# Reshaping a minibinder against a peptidase A2 domain-containing protein

Target sequence, possibly one domain of the full protein: MKSYIFHYRKEKTREGEIVYRPVAYIHLKAKDGNWYLFDPYIDSGADLSLFTRSDCSLLGHELKKGREKLIGGVSGGLIRTYIHQVLLKIGETELTTEIAFAEIEEVPRLLGRKSIFNHFQINFDEKELKIHFTPTENITL

Starting minibinder, 73 residues: MVLVTRYLPMEVDKGLSDEEIIELAKERLREMGYEAELLTIEEEGDKKILHFLVEDNDDGKRKLVVAEIKYEN

Computed backbone of the complex, before any changes:
């Protein structure tokens, strides 16, 4: 059974503390036919993946041609996003997914649940600071 | 950007940790003129394959390198 292992990334908080956060190295396919590498946080609490305005432009999408969705921000305000269909690759697993691109630049990149988490068993090993993605053969449709 | 995949077979001693294997692979790539960042480790049965994004020190081009790990007996 094939699996893909990512490592928690060492990061520094605003207060100067060292923390380790779960990231995945993934590729998104642009309309120019190229795959571009991103390192979103793996966020089981996010329904949709979230990427920035400039990421949308890099991938060749016109932001406002996507389906508008307002999501809650950390400050309690709403963040306007536009949803586009994008090919995503984790390891060798290619998926068609929906990504919410924020109208603003200052958002975290998040790998969310929709169209992604049901294709993998995801094990967060906090002790070893590793995340295992194991593709499932039993895709529920 | 078009990424070109290259194959790097490596033989390592039994008992090395993943961290030790990663550092050995990075050092090997550095000797070949590449700066490497680990993207993922692919495991299937006894096979272990390290996937790196490398930057060629000579021309700055980025490549994917797949290092297949074989354990020495």

The site centers on the target strand running from K2 to H7. The binder's second strand lies alongside it, with I41 and E43 forming backbone hydrogen bonds to target I5 and S3. Nearby, the binder meets target Y25 and L37, its N-terminal loop reaches toward target N34 to Y36, and its first helix approaches target K130.

All structures and binding effects here are computed, reflecting how a structure prediction model rates the interface, and none is measured. Mutations always refer to the binder.

## The paired strand and the Y25 patch

Round 1 tests L3A+L39I+E44K. L3 has no lasting target contact, L39 rests against target Y25 and L37, and E44 lies against target K2. Predicted affinity falls sharply, and the model cannot place the binder with confidence. A lysine near target K2 could be repelled, and isoleucine may fit the patch less well, but the effects cannot be separated.

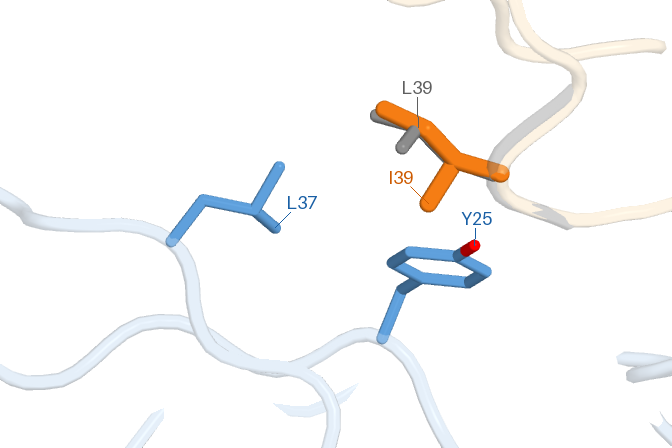
L39I overlaid on the earlier pose near target Y25 and L37, with the old side chain gray, the new one orange and the target blue. Dashes in these pictures mark polar contacts in a single prediction; some don't hold up in repeat predictions, and the text doesn't count them.

Round 2 makes L39A+I41P, changing the same leucine and the isoleucine that pairs with target I5 and leans on target H7. The variant scores far below the starting design, again without a reliable pose. Proline lacks the amide hydrogen used in strand pairing, and alanine offers little hydrophobic surface, so either could be responsible.

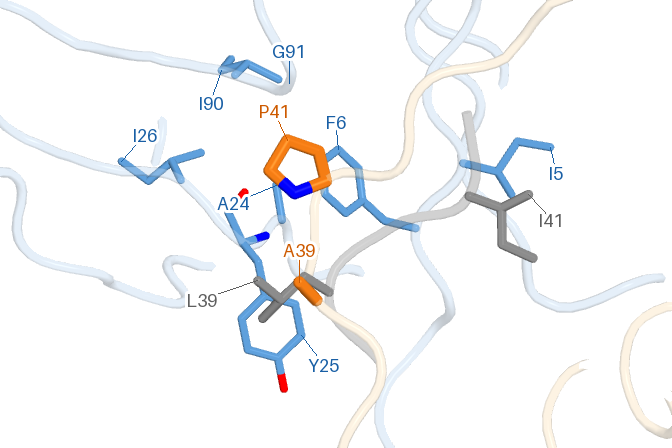
I41P+L39A overlaid on the earlier pose, near target I5, F6 and Y25.

Round 3 combines V2H+E37L+I49K+L64I. V2 touches target N34, E37 hydrogen-bonds to target Y25, and the other two make no steady contact. Predicted affinity rises sharply, and all four mutations carry forward. Binder L37 now packs against target Y25, while H2 only grazes target N34. The aromatic ring may suit a nonpolar neighbor better than a charged one, though no mutation is tested alone.

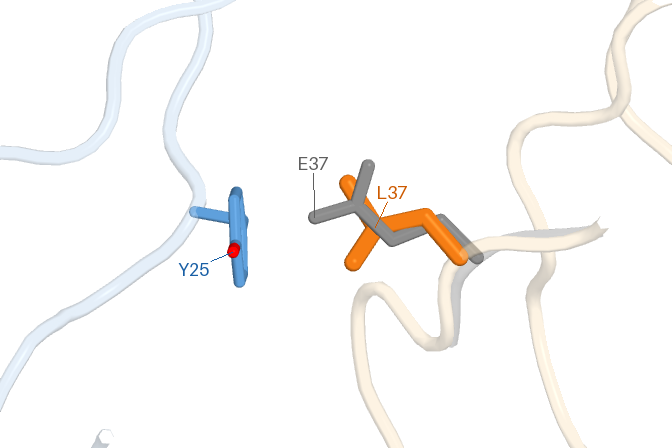
E37L beside target Y25.

Round 4 tries D18S+L39N+E42F+E44D. D18 forms a salt bridge with target K130, L39 covers target Y25 and L37, and E44 touches target K2. E42 bridges to target K2 and packs on target Y4, close to the like-charged target E92. The result scores far below the best design so far, with no trustworthy pose. Removing two salt-bridging acids and making position 39 polar are plausible costs.

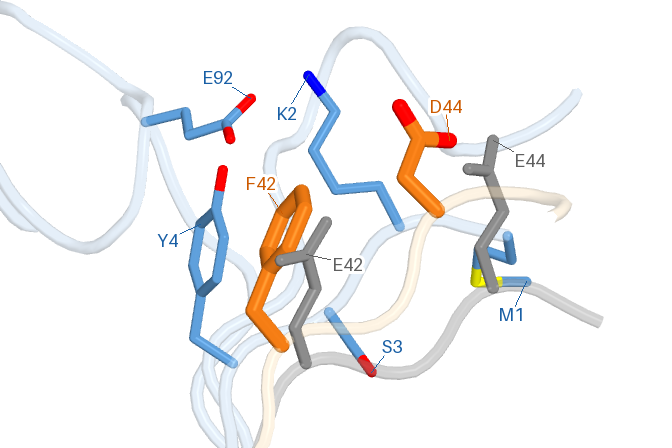
E42F+E44D near target K2, Y4 and E92.

Round 5, I41V+E42D+E44M, alters the contact with target H7 and both glutamates beside target K2. Predicted affinity drops steeply, and the binder's placement is uncertain. Two side chains shorten and one loses its charge, which may leave the paired strand poorly supported.

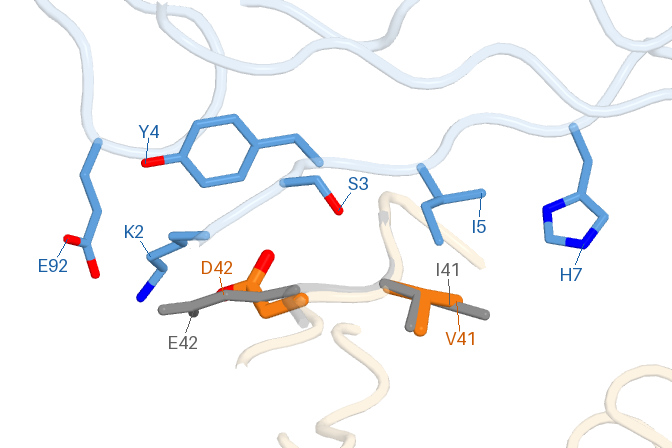
E42D+I41V near target K2, Y4, I5 and H7.

## The N-terminal loop and the middle of the strand

Round 6 introduces M1W+L39Y+T40F. Binder M1 lies on target Y36, and L39 on target Y25 and L37. T40 touches target F6 and hydrogen-bonds to the backbone of target I5. This variant scores far below the best design so far. W1 makes a backbone hydrogen bond to target N34, Y39 trades target L37 for H27, and F40 spreads over target Y4, F6 and G91. The new contacts may not repay those lost.

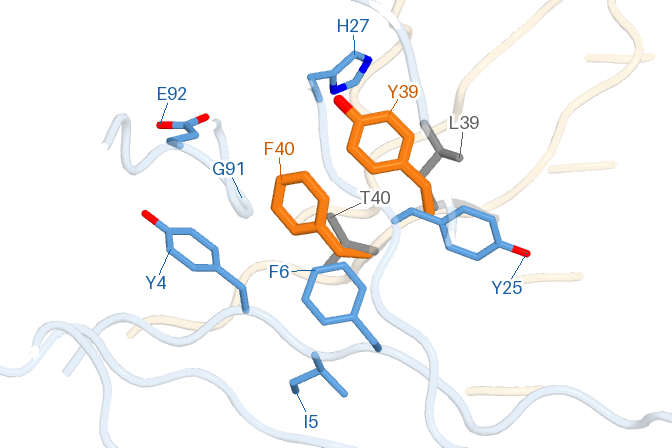
T40F+L39Y among target Y4, F6, Y25 and H27.

In round 7, M1A+I22L+E44R replaces residues that touch target Y36, H7 (faintly) and K2, respectively. Predicted affinity falls a long way. A1 makes a backbone hydrogen bond to target N34, L22 has no steady partner, and R44 still lies against target K2. That pairing of positive charges is a likely liability.

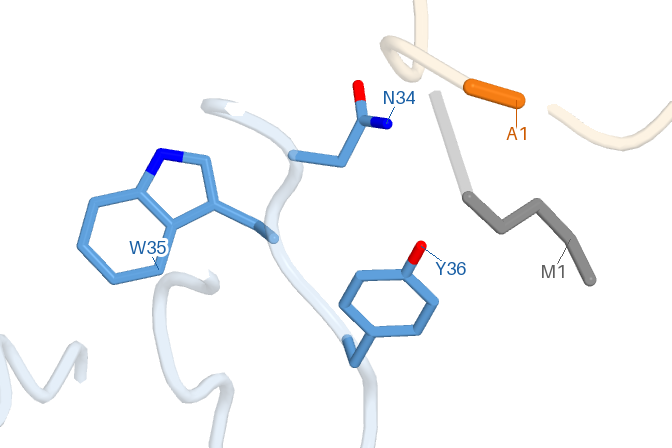
M1A near target N34, W35 and Y36.

Round 8 pairs M1G+I41L, at the contacts with target Y36 and H7. The variant scores about level with the best design so far, which stays in place. G1 skims target W35 and Y36, and binder E19 gains a salt bridge with target K130. L41 keeps the backbone pairing and packs on target I5 instead of H7, apparently an acceptable exchange.

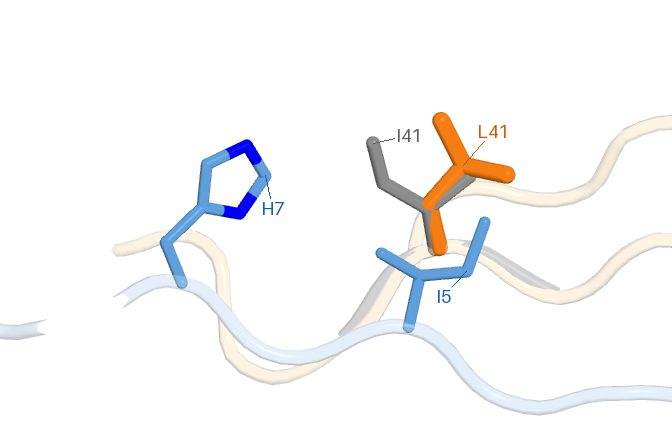
I41L beside target I5 and H7.

Round 9 tests L39A+E42Q, at the leucine on target Y25 and L37 and the glutamate bridging to target K2. Predicted affinity falls heavily, and no dependable pose emerges. Glutamine would ease repulsion from target E92 but cannot form the salt bridge. L39A also appeared in round 2, so it could account for the loss by itself.

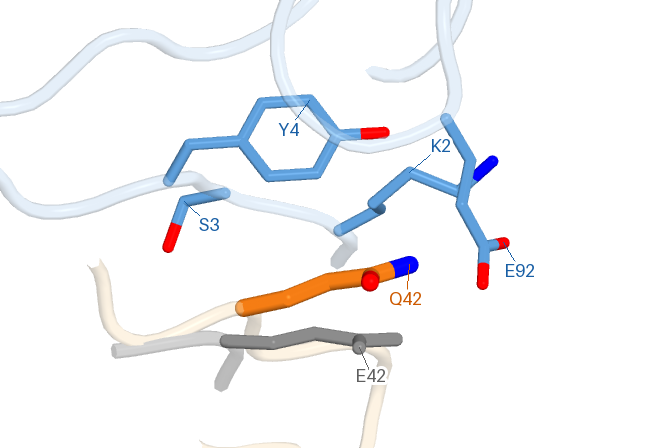
E42Q near target K2, Y4 and E92.

Round 10 makes M1L+L38Y. Binder M1 rests on target Y36, while L38 barely reaches target H7 and Y25. The design scores far below the best design so far. L1 keeps its partner, and I41 shifts from target H7 to I5. Y38 packs on target H7 and hydrogen-bonds to both that residue and the target I5 backbone. These contacts do not explain the loss.

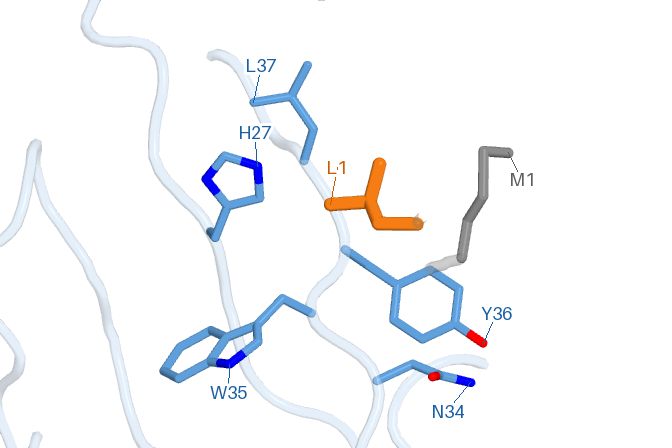
M1L near target N34, Y36 and L37.

Round 11 tries L37Y+T40D. Binder L37 packs on target Y25, and T40 touches target F6 and bonds to the target I5 backbone. Predicted affinity declines sharply. Y37 adds a hydrogen bond to target Y25, while D40 keeps only the contact with target F6. Placing a charge against that ring is probably costly.

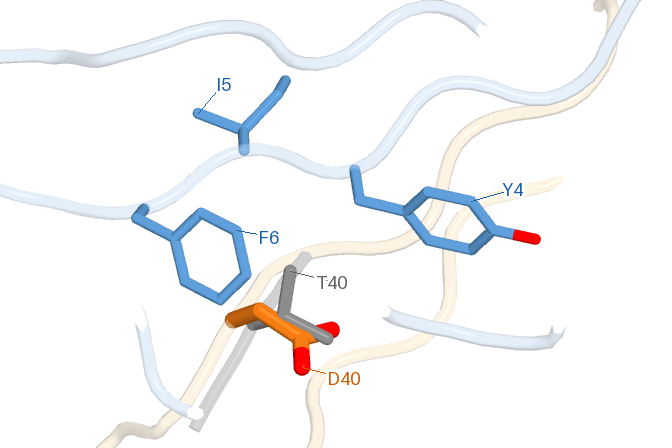
T40D beside target Y4, I5 and F6.

Round 12 combines T40M+I41L+E43I. T40 contacts target I5 and F6, I41 touches target H7, and E43 pairs with target S3 while lying on target I5. The variant scores above the best design so far and replaces it. M40 covers target Y4, F6 and G91, and both L41 and I43 pack on target I5 with their backbone pairing intact. H2 settles on target N34, L38 on target H7, and E19 takes over from D18 at target K130.

A more nonpolar strand plausibly suits this surface. F40 reached the same residues as M40 in round 6, however, so those contacts alone guarantee nothing.

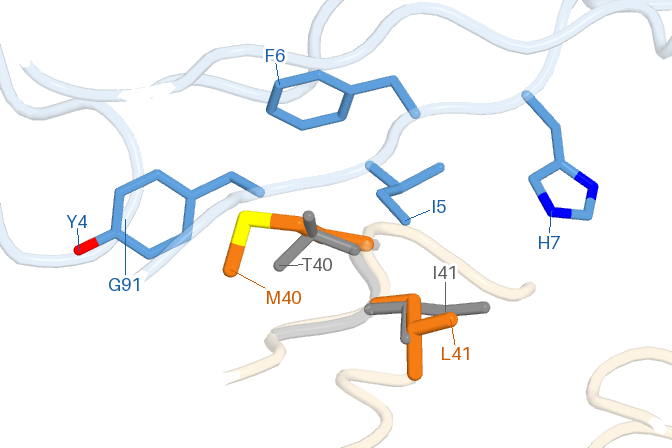
T40M+I41L along target Y4, I5, F6 and H7.

## The helix and the surface around H7

Round 13 tests M1G+E19D+A67L. Binder M1 now only brushes target Y36, E19 bridges to target K130, and A67 has no steady target contact. Predicted affinity rises, and all three are kept. D19 preserves the salt bridge, G1 still brushes target Y36, and L67 gains no partner. The contacts leave this improvement unexplained.

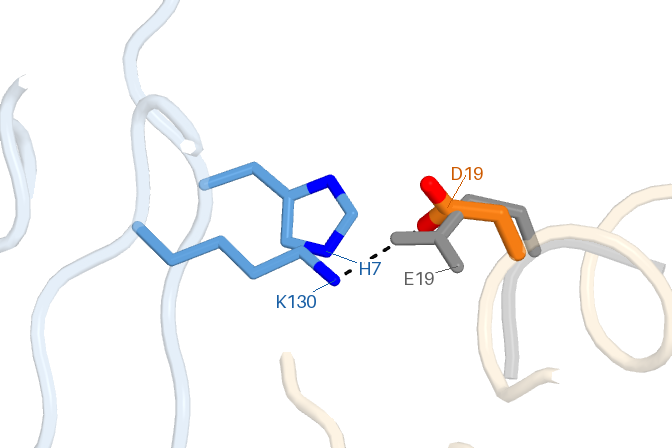
E19D near target K130 and H7.

Round 14 makes L3Y+L38F, where L3 lightly touches target L37 and L38 packs on target H7. It scores above the previous design and becomes the best design so far. Y3 packs on target L37, and F38 stays on target H7. G1 now pairs with the backbone of target L37, and H2 hydrogen-bonds to that of target W35. The better-anchored loop may explain the gain. Tyrosine at 38 fared differently in round 10, perhaps because of its hydroxyl, though the surrounding sequence also differed.

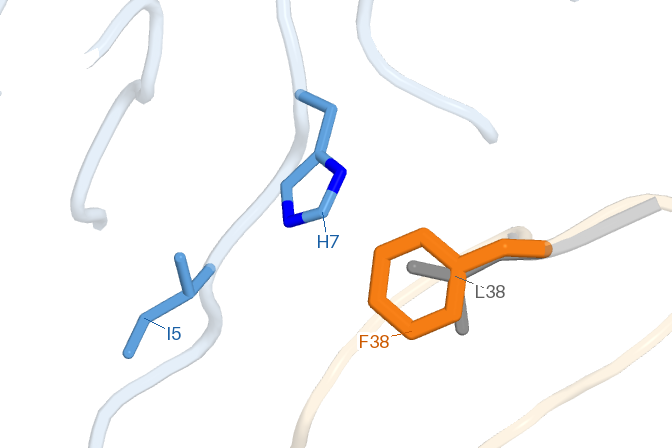
L38F beside target I5 and H7.

## The loop contacts and the strand's two ends

Round 15 introduces H2Y+E42K+E44Y. H2 contacts target N34, W35 and Y36, and both glutamates now form salt bridges with target K2. Predicted affinity falls steeply and the pose shifts. Y2 has no stable contact, K42 lands on target Y36, and Y44 grazes target N34. G1 and Y3 let go of target L37. The acids may have helped hold the strand in register.

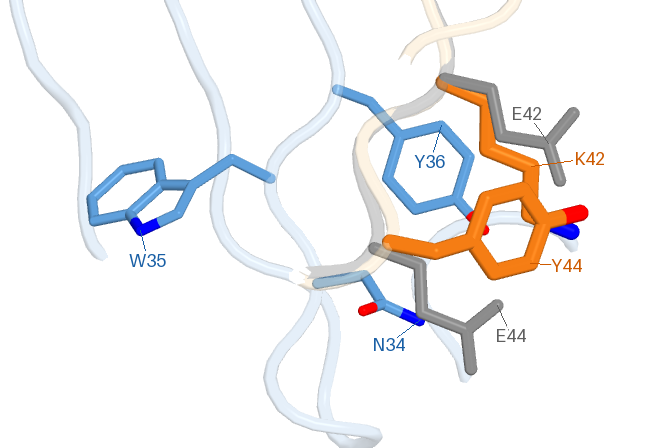
E42K+E44Y near target N34, W35 and Y36, with the old binder overlaid on the variant's pose.

Round 16 tries H2Y+L37F+L39F, changing that histidine and both leucines on target Y25. The variant scores far below the best design so far. The phenylalanines keep the leucines' partners, but Y2 only skims target W35, and G1 loses its backbone pairing. The loop loosens in both H2Y variants, suggesting that tyrosine fits poorly, though the added rings may contribute.

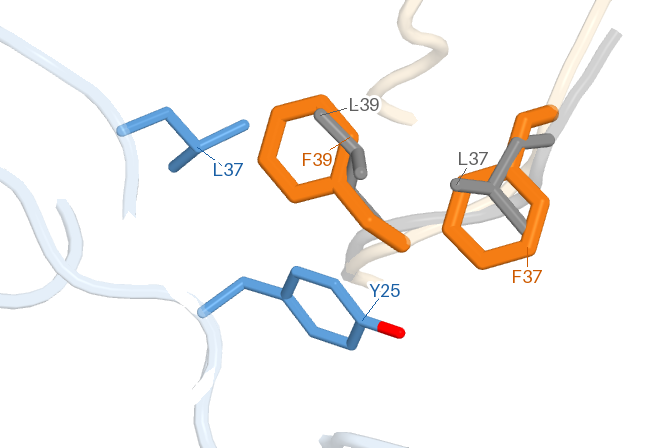
L39F+L37F against target Y25 and L37.

Round 17 tests H2T+L41I+E42D. H2 holds target N34 to Y36, L41 packs on target I5, and E42 contacts target K2 and Y4. Predicted affinity falls, though less steeply. T2 retains only target N34, while D42 keeps the glutamate's contacts. Neither I41 nor I43 packs on target I5, and E44 approaches the like-charged target E92. Binder G45 gains backbone pairing with target M1, which apparently does not make up for these changes.

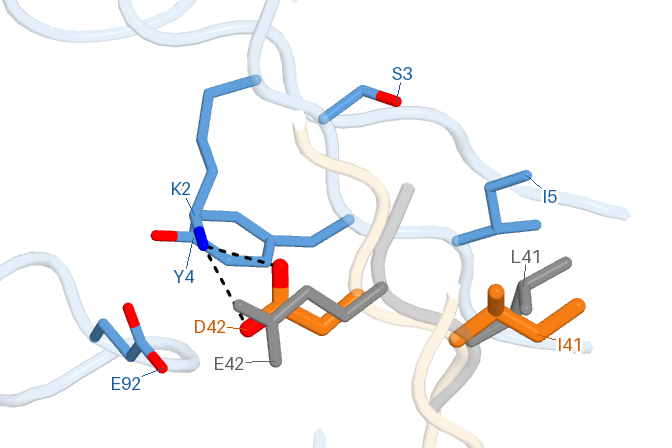
E42D+L41I near target K2, Y4, I5 and E92.

## The resulting interface

The best design overall comes from round 14 and includes the mutations of rounds 3, 12 and 13. It scores far above the start, with a confidently predicted interface.

Final sequence: GHYVTRYLPMEVDKGLSDDEIIELAKERLREMGYEALFLMLEIEGDKKKLHFLVEDNDDGKRKIVVLEIKYEN

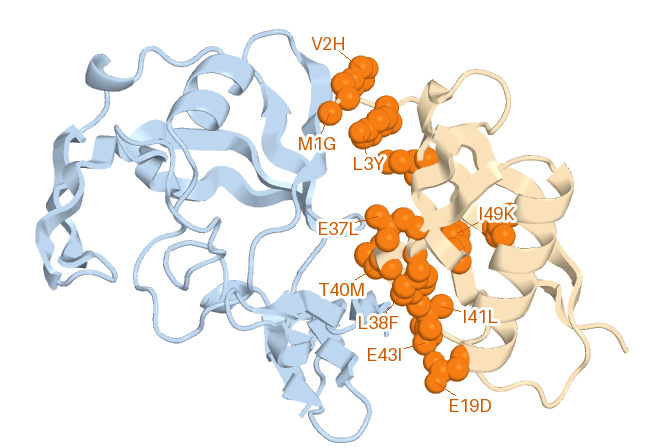
The final complex, with the target pale blue, the binder pale orange and side chains that differ from the start as orange spheres.

The predictions favor a binder strand paired with target S3 and I5 through positions 43 and 41, and lined with nonpolar side chains. These are leucines at 37 and 39 on target Y25, phenylalanine at 38 on target H7, methionine at 40 over target Y4 and F6, and leucine at 41 with isoleucine at 43 on target I5. They also favor glutamates at 42 and 44 for target K2, an acid on the helix for target K130, and G1, H2 and Y3 along target N34 to L37.

They argue against proline in the paired strand, aspartate at 40, positive charge facing target K2, and replacing H2. Every variant that changes L39, E42 or E44 scores lower, so these are best preserved. Because mutations always come in groups, each preference is an inference from combinations.